Fitting a nanobody to a MarR family regulator

A helical protein surface often sets aromatic and aliphatic side chains directly beside charged ones. A binder must cover the nonpolar patches closely while leaving the polar groups with water or a suitable partner. Here the binder is a nanobody, and the target is a MarR family winged helix-turn-helix transcriptional regulator from an unclassified Devosia, possibly just one domain of it. All structures and binding effects are computed, and none comes from experiment.

Target sequence: MKRAPEPLAEDLKPLSMADIAPRSFLVVAVAKQFRRAFEMHAKRHDLTLPQWRVLAQLAASGGLTQATLSSLVETDPMTVSGVLDRLETRGLVVRTADANDSRAKIASAAPSALKLIEELKVLAVSVSEDAFAGVSESERTLLVSALTKVSQNLSGHLARREDQ

Starting nanobody: QVQLVETGGGLVQAGGSLRLSCAASGNTYSIYVMGWYRQAPGKQRELVAAIDIFGKTNYADSVQGRFTISRDNAKNAVYLQMNSLTPEDTAVYFCNAQVPDGPFPLFIKSYWGQGTQVTVSS

The two are predicted to dock like this:
């Protein structure tokens, strides 16, 4: 956390915890509130978070083998196999043999799953629009800019620690 | 919209090395994950390596220890250093970028490069 020693000149003041705490606390709190708001709507479709992660990855990447999918969602192959079984039973995933390797199966999102993902996206957008009511366009622009810089700073910090 | 341009492919002898580069342009500040996939003739596309904005990496078992993915967030570029190459690494390598496609991380859109050929001769 400690920054490299910078000269503490007359024009720099130490930040108090009252200045620091709202910045990070609000980011974390708002992120949790968004997640909860979305999860309340997603529960109406009776899908677990692991099932949603698998569907999202298939929709984004197209048909994938179970091995590739397990790696992308960072979940062991047996767990992914069980998720795919449940999704296939619900008609949300289709598994077909690889044309060039009959032992391999390709999992794909069914059209009903793509439609479901789009419906949930509409709800998620509605939640976001409600959350930003009363936030001006200039405030939204500054927010995106500021959070982008924070993200870049954190990415650099985490990358250095990952290598240590 | 995100555009991806790959460079660095080519012909190399077994045991050799190549470095692939991919530069992203457009709305790049929203790119959450970048990575490399490959597709050999008659086979399905497979993940090679991915790296998120925090620097966390994910590698296919077949390349672990030989390949290194890295990311330059300031340049919006991703690199794949490929060492100890074997003929089984011969494939078209595709750059991938994943961005949010909605207000939550569960909504993802992928962008793909045109692919670059890597050929490893015996």
């Amino acid at each position: 956390m400690k920054r490299a020693p910078e000269p503490l000149a007359e024009d720099l003041k130490p930040l108090s915890m009252a200045d620091i705490a709202p910045r990070s606390f609000l980011v974390v709190a708002v992120a949790k509130q968004f997640r909860r708001a979305f999860e309340m709507h997603a529960k109406r479709h009776d899908l677990t978070l692991p099932q949603w992660r698998v569907l999202a990855q298939l929709a984004a990447s197209g048909g994938l083998t179970q091995a590739t999918l397990s790696s992308l969602v960072e979940t062991d192959p047996m767990t992914v196999s069980g998720v795919l079984d449940r999704l296939e039973t619900r008609g949300l995933v289709v598994r077909t043999a690889d044309a060039n390797d009959s032992r391999a199966k390709i999992a794909s999102a069914a059209p009903s799953a793509l439609k479901l993902i789009e419906e949930l996206k509409v709800l998620a957008v509605s939640v976001s629009e409600d959350a930003f009511a009363g936030v001006s366009e200039s405030e939204r622009t500054l927010l995106v800019s500021a959070l982008t810089k924070v993200s870049q700073n954190l990415s650099g910090h985490l990358a250095r620690r990952e290598d240590q | 919209q995100v555009q991806l341009v790959e460079t660095g492919g080519g012909l190399v002898q077994a045991g050799g090395s190549l470095r692939l580069s991919c530069a992203a342009s457009g709305n790049t500040y929203s790119i959450y994950v970048m990575g490399w996939y490959r597709q050999a003739p008659g086979k399905q596309r497979e993940l090679v390596a991915a790296i998120d904005i925090f620097g966390k990496t994910n590698y296919a078992d077949s390349v672990q220890g030989r390949f290194t993915i890295s990311r330059d967030n300031a340049k919006n570029a991703v690199y794949l250093q490929m060492n100890s190459l074997t003929p089984e690494d011969t494939a078209v390598y595709f750059c991938n970028a994943q961005v949010p496609d909605g207000p939550f991380p569960l909504f993802i859109k992928s962008y793909w490069g045109q692919g670059t050929q890597v050929t490893v001769s015996s």

Residues are numbered sequentially along each chain, without an antibody numbering scheme. Every mutation is in the nanobody, and each variant is built on and compared with the current lead, initially the starting sequence.

The first variant has tryptophan in place of Phe107, a CDR3 residue resting against the target's Phe38, Ile117, Leu120, Lys121 and Ala124. It is predicted to bind far more weakly and is dropped. No reliable bound structure emerges, so one can only infer that the indole is too large for this space.

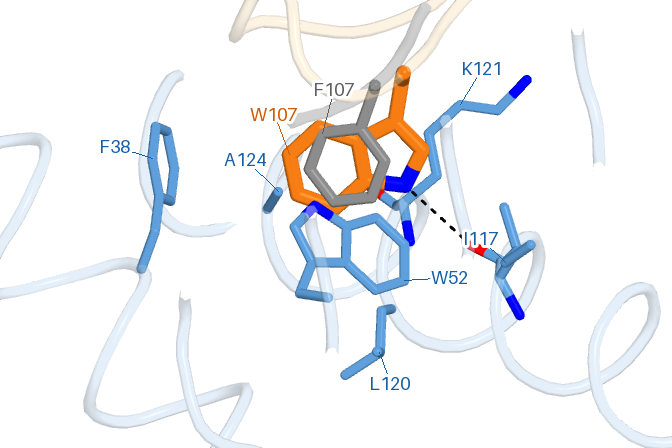
Tryptophan in place of Phe107 near target Phe38, Ile117, Leu120 and Lys121, with the old side chain gray, the new one orange and the target blue. Here and below, any dashes link polar atoms that lie close in one sampled model; only those that persist from model to model count as bonds in the text.

In CDR2, glutamate in place of Lys56 reverses the charge of a residue that forms a salt bridge with target Glu74. Predicted affinity is about the same, and lysine stays. The bridge is gone and the glutamate lies near target Glu162, which suggests that this ion pair contributes little, perhaps because water competes for it.

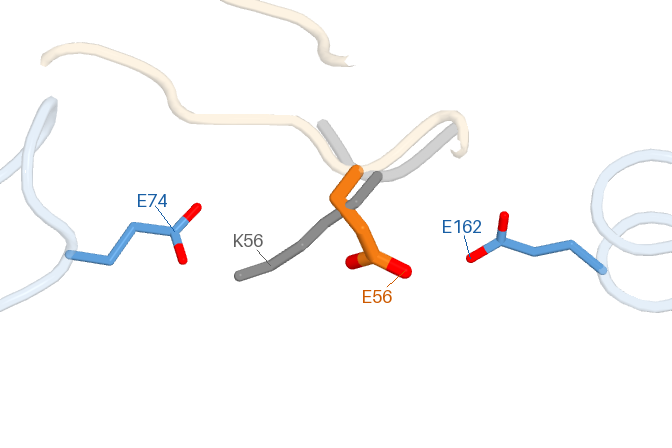
Glutamate in place of Lys56, with target Glu74 and Glu162.

Tyr29 of CDR1 only grazes the target's Val144 and Thr148. With aspartate in its place, predicted binding is essentially unchanged, so tyrosine is retained. The aspartate finds no lasting partner, and there was apparently little to lose.

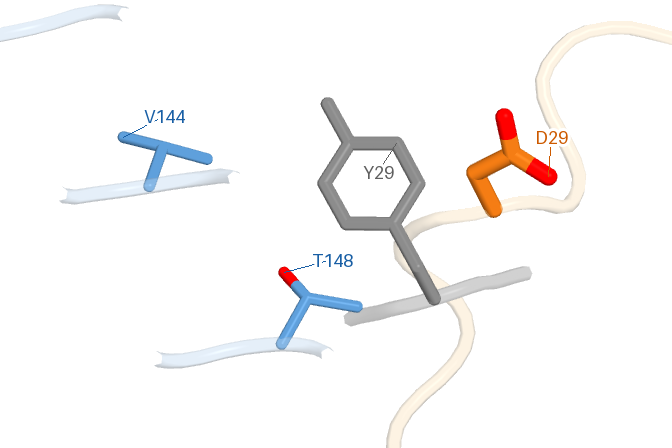
Aspartate in place of Tyr29, with target Val144 and Thr148.

Next comes valine in place of Asn58, a CDR2 residue in faint contact with target Ser71 and Glu74. This variant is predicted to bind more tightly and becomes the current lead. Valine settles against Ser71, while nanobody Tyr37 and Gln98 gain hydrogen bonds to target Ser61 and Gln57, respectively. Framework hydrogen bonds to target Asn100 and the Ser61 backbone disappear, so the benefit may lie in a reseating of the whole binder.

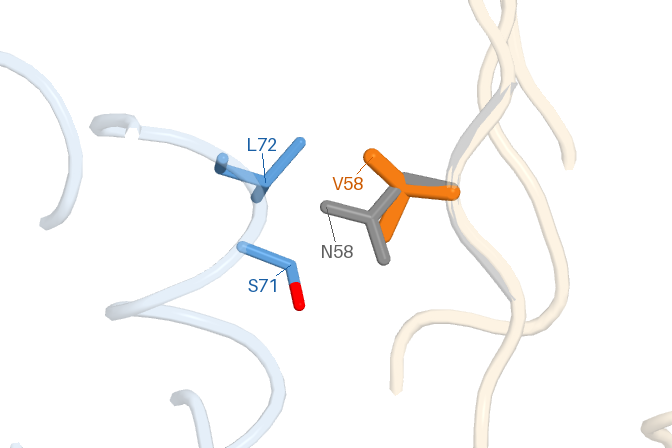
Valine in place of Asn58, with target Ser71 and Leu72 and the old binder overlaid on the new pose.

Leucine in place of Val33 lengthens a CDR1 side chain that has no consistent contact with the target. Predicted affinity is higher, and the mutation is kept. Leucine just reaches target Gln57 and Leu72, and nanobody Tyr29 now lies against target Thr148. The extra carbon may help fill a gap.

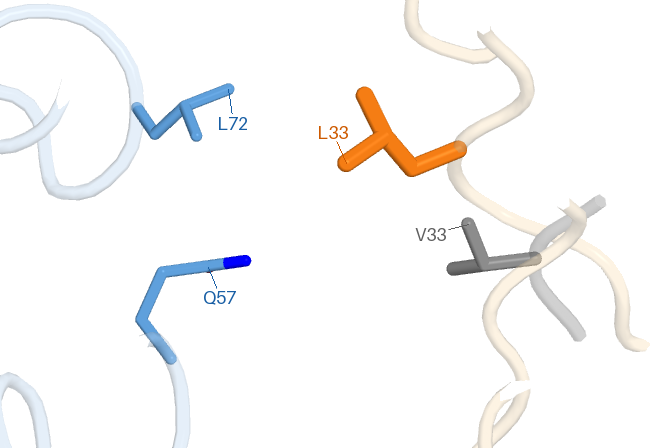
Leucine in place of Val33, with target Gln57 and Leu72.

One variant combines valine in place of Leu33, leucine in place of Ile53, asparagine in place of Val58 and glycine in place of Phe104. In the current lead, Leu33 brushes target Gln57 and Leu72, Ile53 brushes Ser151 and Ser155, Val58 meets Ser71 and Leu72, and Phe104 of CDR3 meets Phe34, Phe38 and Ala124. The combination is predicted to bind more weakly and is discarded. Positions 33 and 58 lose target Leu72, and glycine keeps only a trace of contact with Phe38. Undoing two helpful mutations and removing a ring could each contribute.

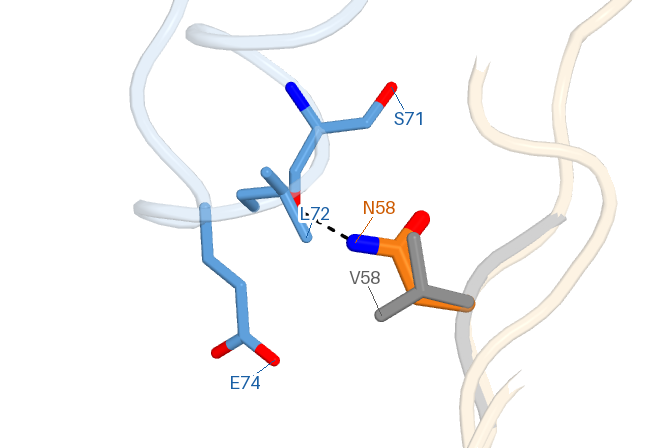
Asparagine in place of Val58, with target Ser71, Leu72 and Glu74 and the old binder overlaid on the new pose.

Glutamine in place of Asp101 neutralizes a CDR3 residue that pairs with target Lys121. Predicted affinity hardly moves, and the current lead stands. Glutamine makes no steady contact, while nanobody Pro103 shifts from target Ala124 toward Phe34 and Phe38. This salt bridge also seems dispensable.

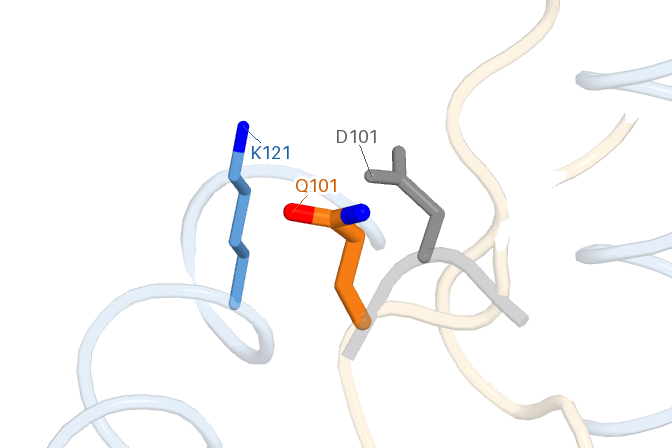
Glutamine in place of Asp101, with target Lys121.

Tyrosine in place of Phe104 adds a hydroxyl to the ring lying against target Phe34, Phe38 and Ala124. The variant is predicted to bind about as tightly and is not adopted. The ring now meets Arg35 and Phe38, so the site appears to accept the hydroxyl without rewarding it.

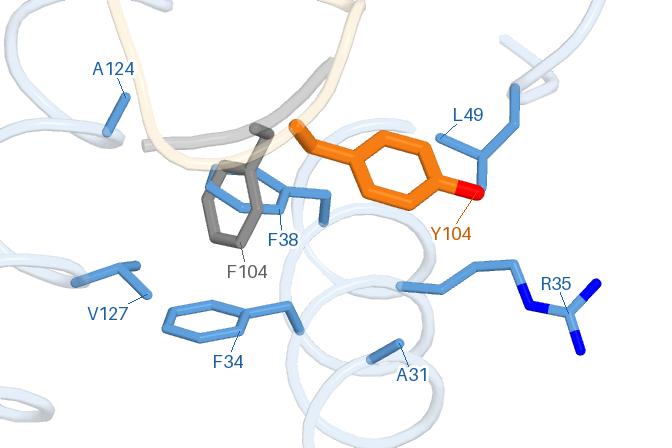
Tyrosine in place of Phe104, with target residues including Phe34, Arg35 and Phe38.

Another variant carries leucine in place of Ile53, glutamine in place of Asp101, serine in place of Gly102 and tyrosine in place of Phe107. Beforehand, Ile53 skims target Ser151 and Ser155, Asp101 pairs with Lys121, Gly102 has no steady partner, and Phe107 lies among Phe38, Ile117, Leu120, Lys121 and Ala124. Predicted affinity is far higher, and all four mutations enter the current lead. Ser102 rests on target Ala124 and Tyr107 on Lys121 and Val125, while Leu53 and Gln101 touch the target only lightly. Nanobody Pro103 gains target Phe34 and Phe38. CDR3 seems to have found a better seat, but no single mutation can take the credit, and glutamine alone made no difference.

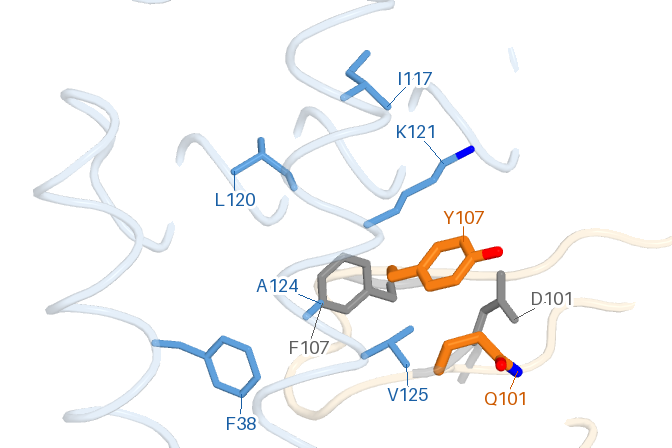
Tyrosine in place of Phe107 and glutamine in place of Asp101, with target residues including Lys121, Ala124 and Val125.

Phe104 now contacts target Phe34, Arg35, Phe38 and Leu49, and its backbone hydrogen-bonds to Arg53. With tryptophan in its place, the nanobody is predicted to bind more weakly, so phenylalanine stays. The indole keeps only Arg35 and the backbone bond, probably fitting less well than a six-membered ring.

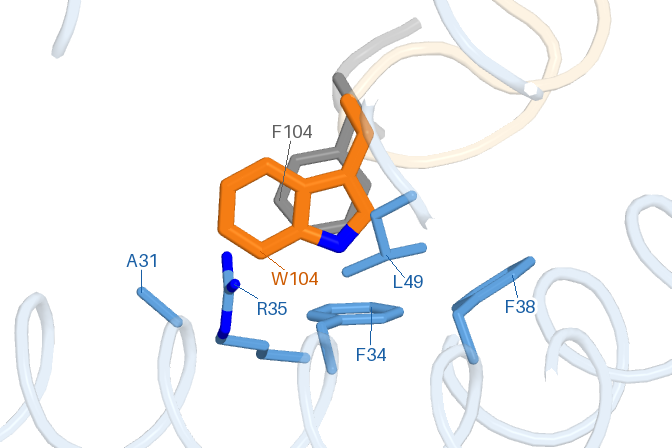
Tryptophan in place of Phe104, with target Phe34, Arg35, Phe38 and Leu49.

Phenylalanine in place of Leu106 alters a CDR3 residue nestled among target Phe38, Leu49, Trp52 and Arg53, with a backbone hydrogen bond to Trp52. Predicted affinity is lower, and leucine is retained. The ring keeps the three hydrophobic neighbors but loses Arg53 and the hydrogen bond, suggesting that its bulk displaces the loop.

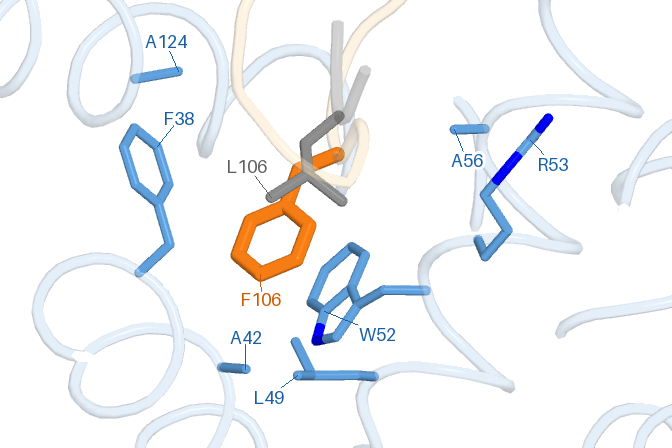
Phenylalanine in place of Leu106, with target residues including Phe38, Leu49, Trp52 and Arg53.

The next variant has leucine in place of Lys56, phenylalanine in place of Val58, tryptophan in place of Phe104 and alanine in place of Ser110. Lys56 bonds to target Glu74 and the Ser71 backbone, Val58 covers Thr68, Ser71 and Leu72, Phe104 occupies its site by Phe38, and Ser110 hydrogen-bonds to the Ala60 backbone. This variant is predicted to bind far more weakly and is set aside. Leu56 loses contact, Phe58 misses target Thr68, Trp104 misses Leu49, and Ala110 lacks the hydrogen bond. Tryptophan was unfavorable alone, and the other losses plausibly add to it.

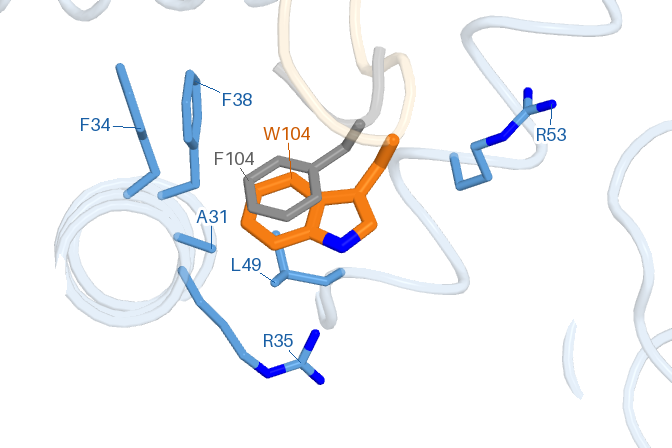
Tryptophan in place of Phe104 in the combined variant, with target residues including Phe34, Arg35, Phe38 and Leu49.

Within CDR3, asparagine in place of Ser102 is joined by aspartate in place of both Leu106 and Ile108, and alanine in place of Ser110. The old residues touch, respectively, target Ala124, the pocket by Trp52, Gln57 with Ala60, and Ala60. Predicted affinity falls sharply, and none is kept. The complex cannot be modelled with confidence; the cost of burying two carboxylates is a likely but untested explanation.

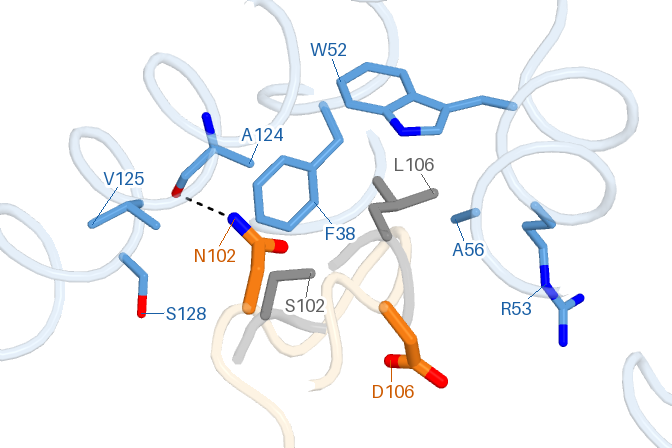
Aspartate in place of Leu106 and asparagine in place of Ser102, with target residues including Phe38, Trp52, Arg53 and Ala124.

Glutamate in place of Phe104 puts a negative charge where the ring meets target Phe34, Arg35, Phe38 and Leu49. The result is predicted to bind far more weakly, leaving the current lead unchanged. Glutamate forms a salt bridge with Arg35 but loses both phenylalanines and the backbone bond to Arg53. The ion pair apparently cannot repay the lost aromatic contact.

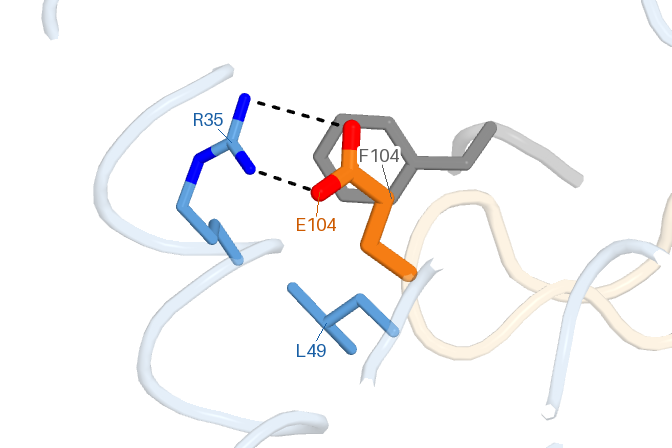
Glutamate in place of Phe104, with target Arg35 and Leu49 and the old binder overlaid on the new pose.

A further variant has methionine in place of Leu33, glycine in place of Ser102, threonine in place of Pro103 and arginine in place of Leu106. The old residues rest, respectively, on target Leu72, Ala124, Phe34 with Phe38, and the pocket by Trp52. Predicted affinity is much lower, and the set is rejected. Thr103 keeps both rings and adds a backbone hydrogen bond to target Ala124, but the other three make only glancing contacts. Arginine in a largely nonpolar pocket is a plausible cause, though it is not isolated.

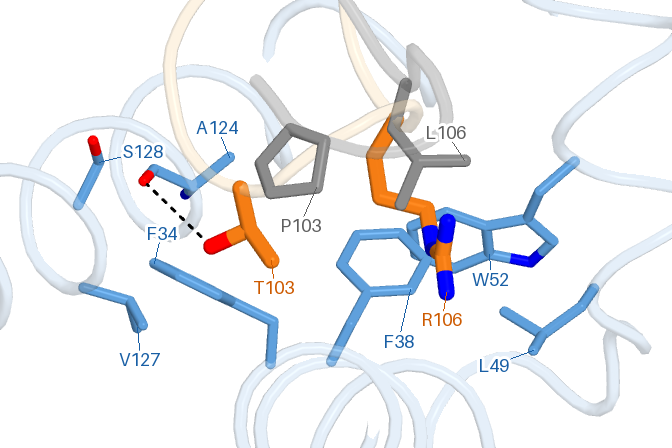
Arginine in place of Leu106 and threonine in place of Pro103, with target residues including Phe34, Phe38, Trp52 and Ala124.

Proline in place of Gln98 replaces a CDR3 amide that hydrogen-bonds to target Gln57 and Ser61. The variant is predicted to bind more weakly, and glutamine stays. Proline makes no steady contact, so the lost bonds probably matter, although its constraint on the backbone may also count.

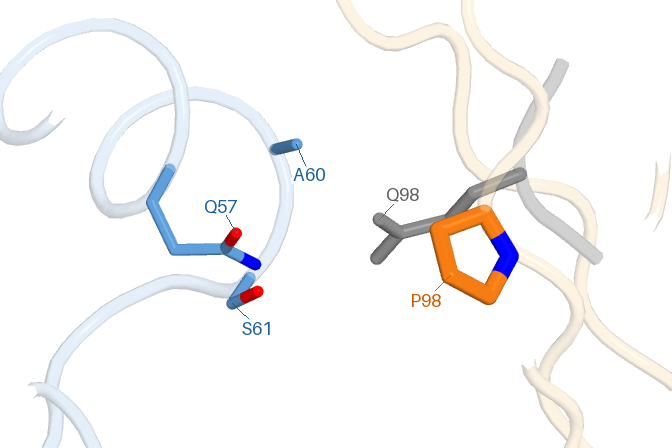
Proline in place of Gln98, with target Gln57, Ala60 and Ser61.

The best design overall carries Leu33, Leu53, Val58, Gln101, Ser102 and Tyr107. It is predicted to bind far more tightly than the starting nanobody, with a confidently modelled interface.

Final nanobody: QVQLVETGGGLVQAGGSLRLSCAASGNTYSIYLMGWYRQAPGKQRELVAAIDLFGKTVYADSVQGRFTISRDNAKNAVYLQMNSLTPEDTAVYFCNAQVPQSPFPLYIKSYWGQGTQVTVSS

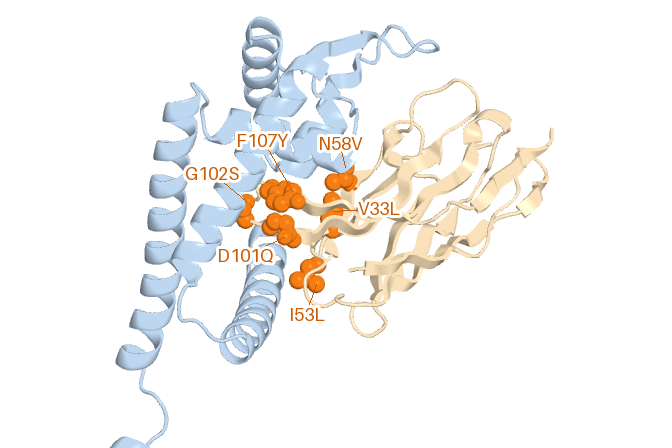
The final complex, with the target pale blue, the nanobody pale orange and side chains that differ from the start as orange spheres.

The predictions favor a CDR3 that fits closely over target Phe34, Phe38, Leu49 and Trp52, with proline at 103, a six-membered aromatic ring at 104 and leucine at 106. Beside it, phenylalanine or tyrosine at 107 lies against target Lys121, and Ile108 and Ser110 meet Ala60. Modest aliphatic side chains at 33 and 58 cover target Leu72, while Gln98 and Tyr37 supply hydrogen bonds around Gln57 and Ser61. The salt bridges tested at 56 and 101 appear optional. The predictions disfavor tryptophan at 104 or 107, phenylalanine at 106, proline at 98 and charge at 104, and, on the less direct evidence of combined mutations, charge at 106 or 108.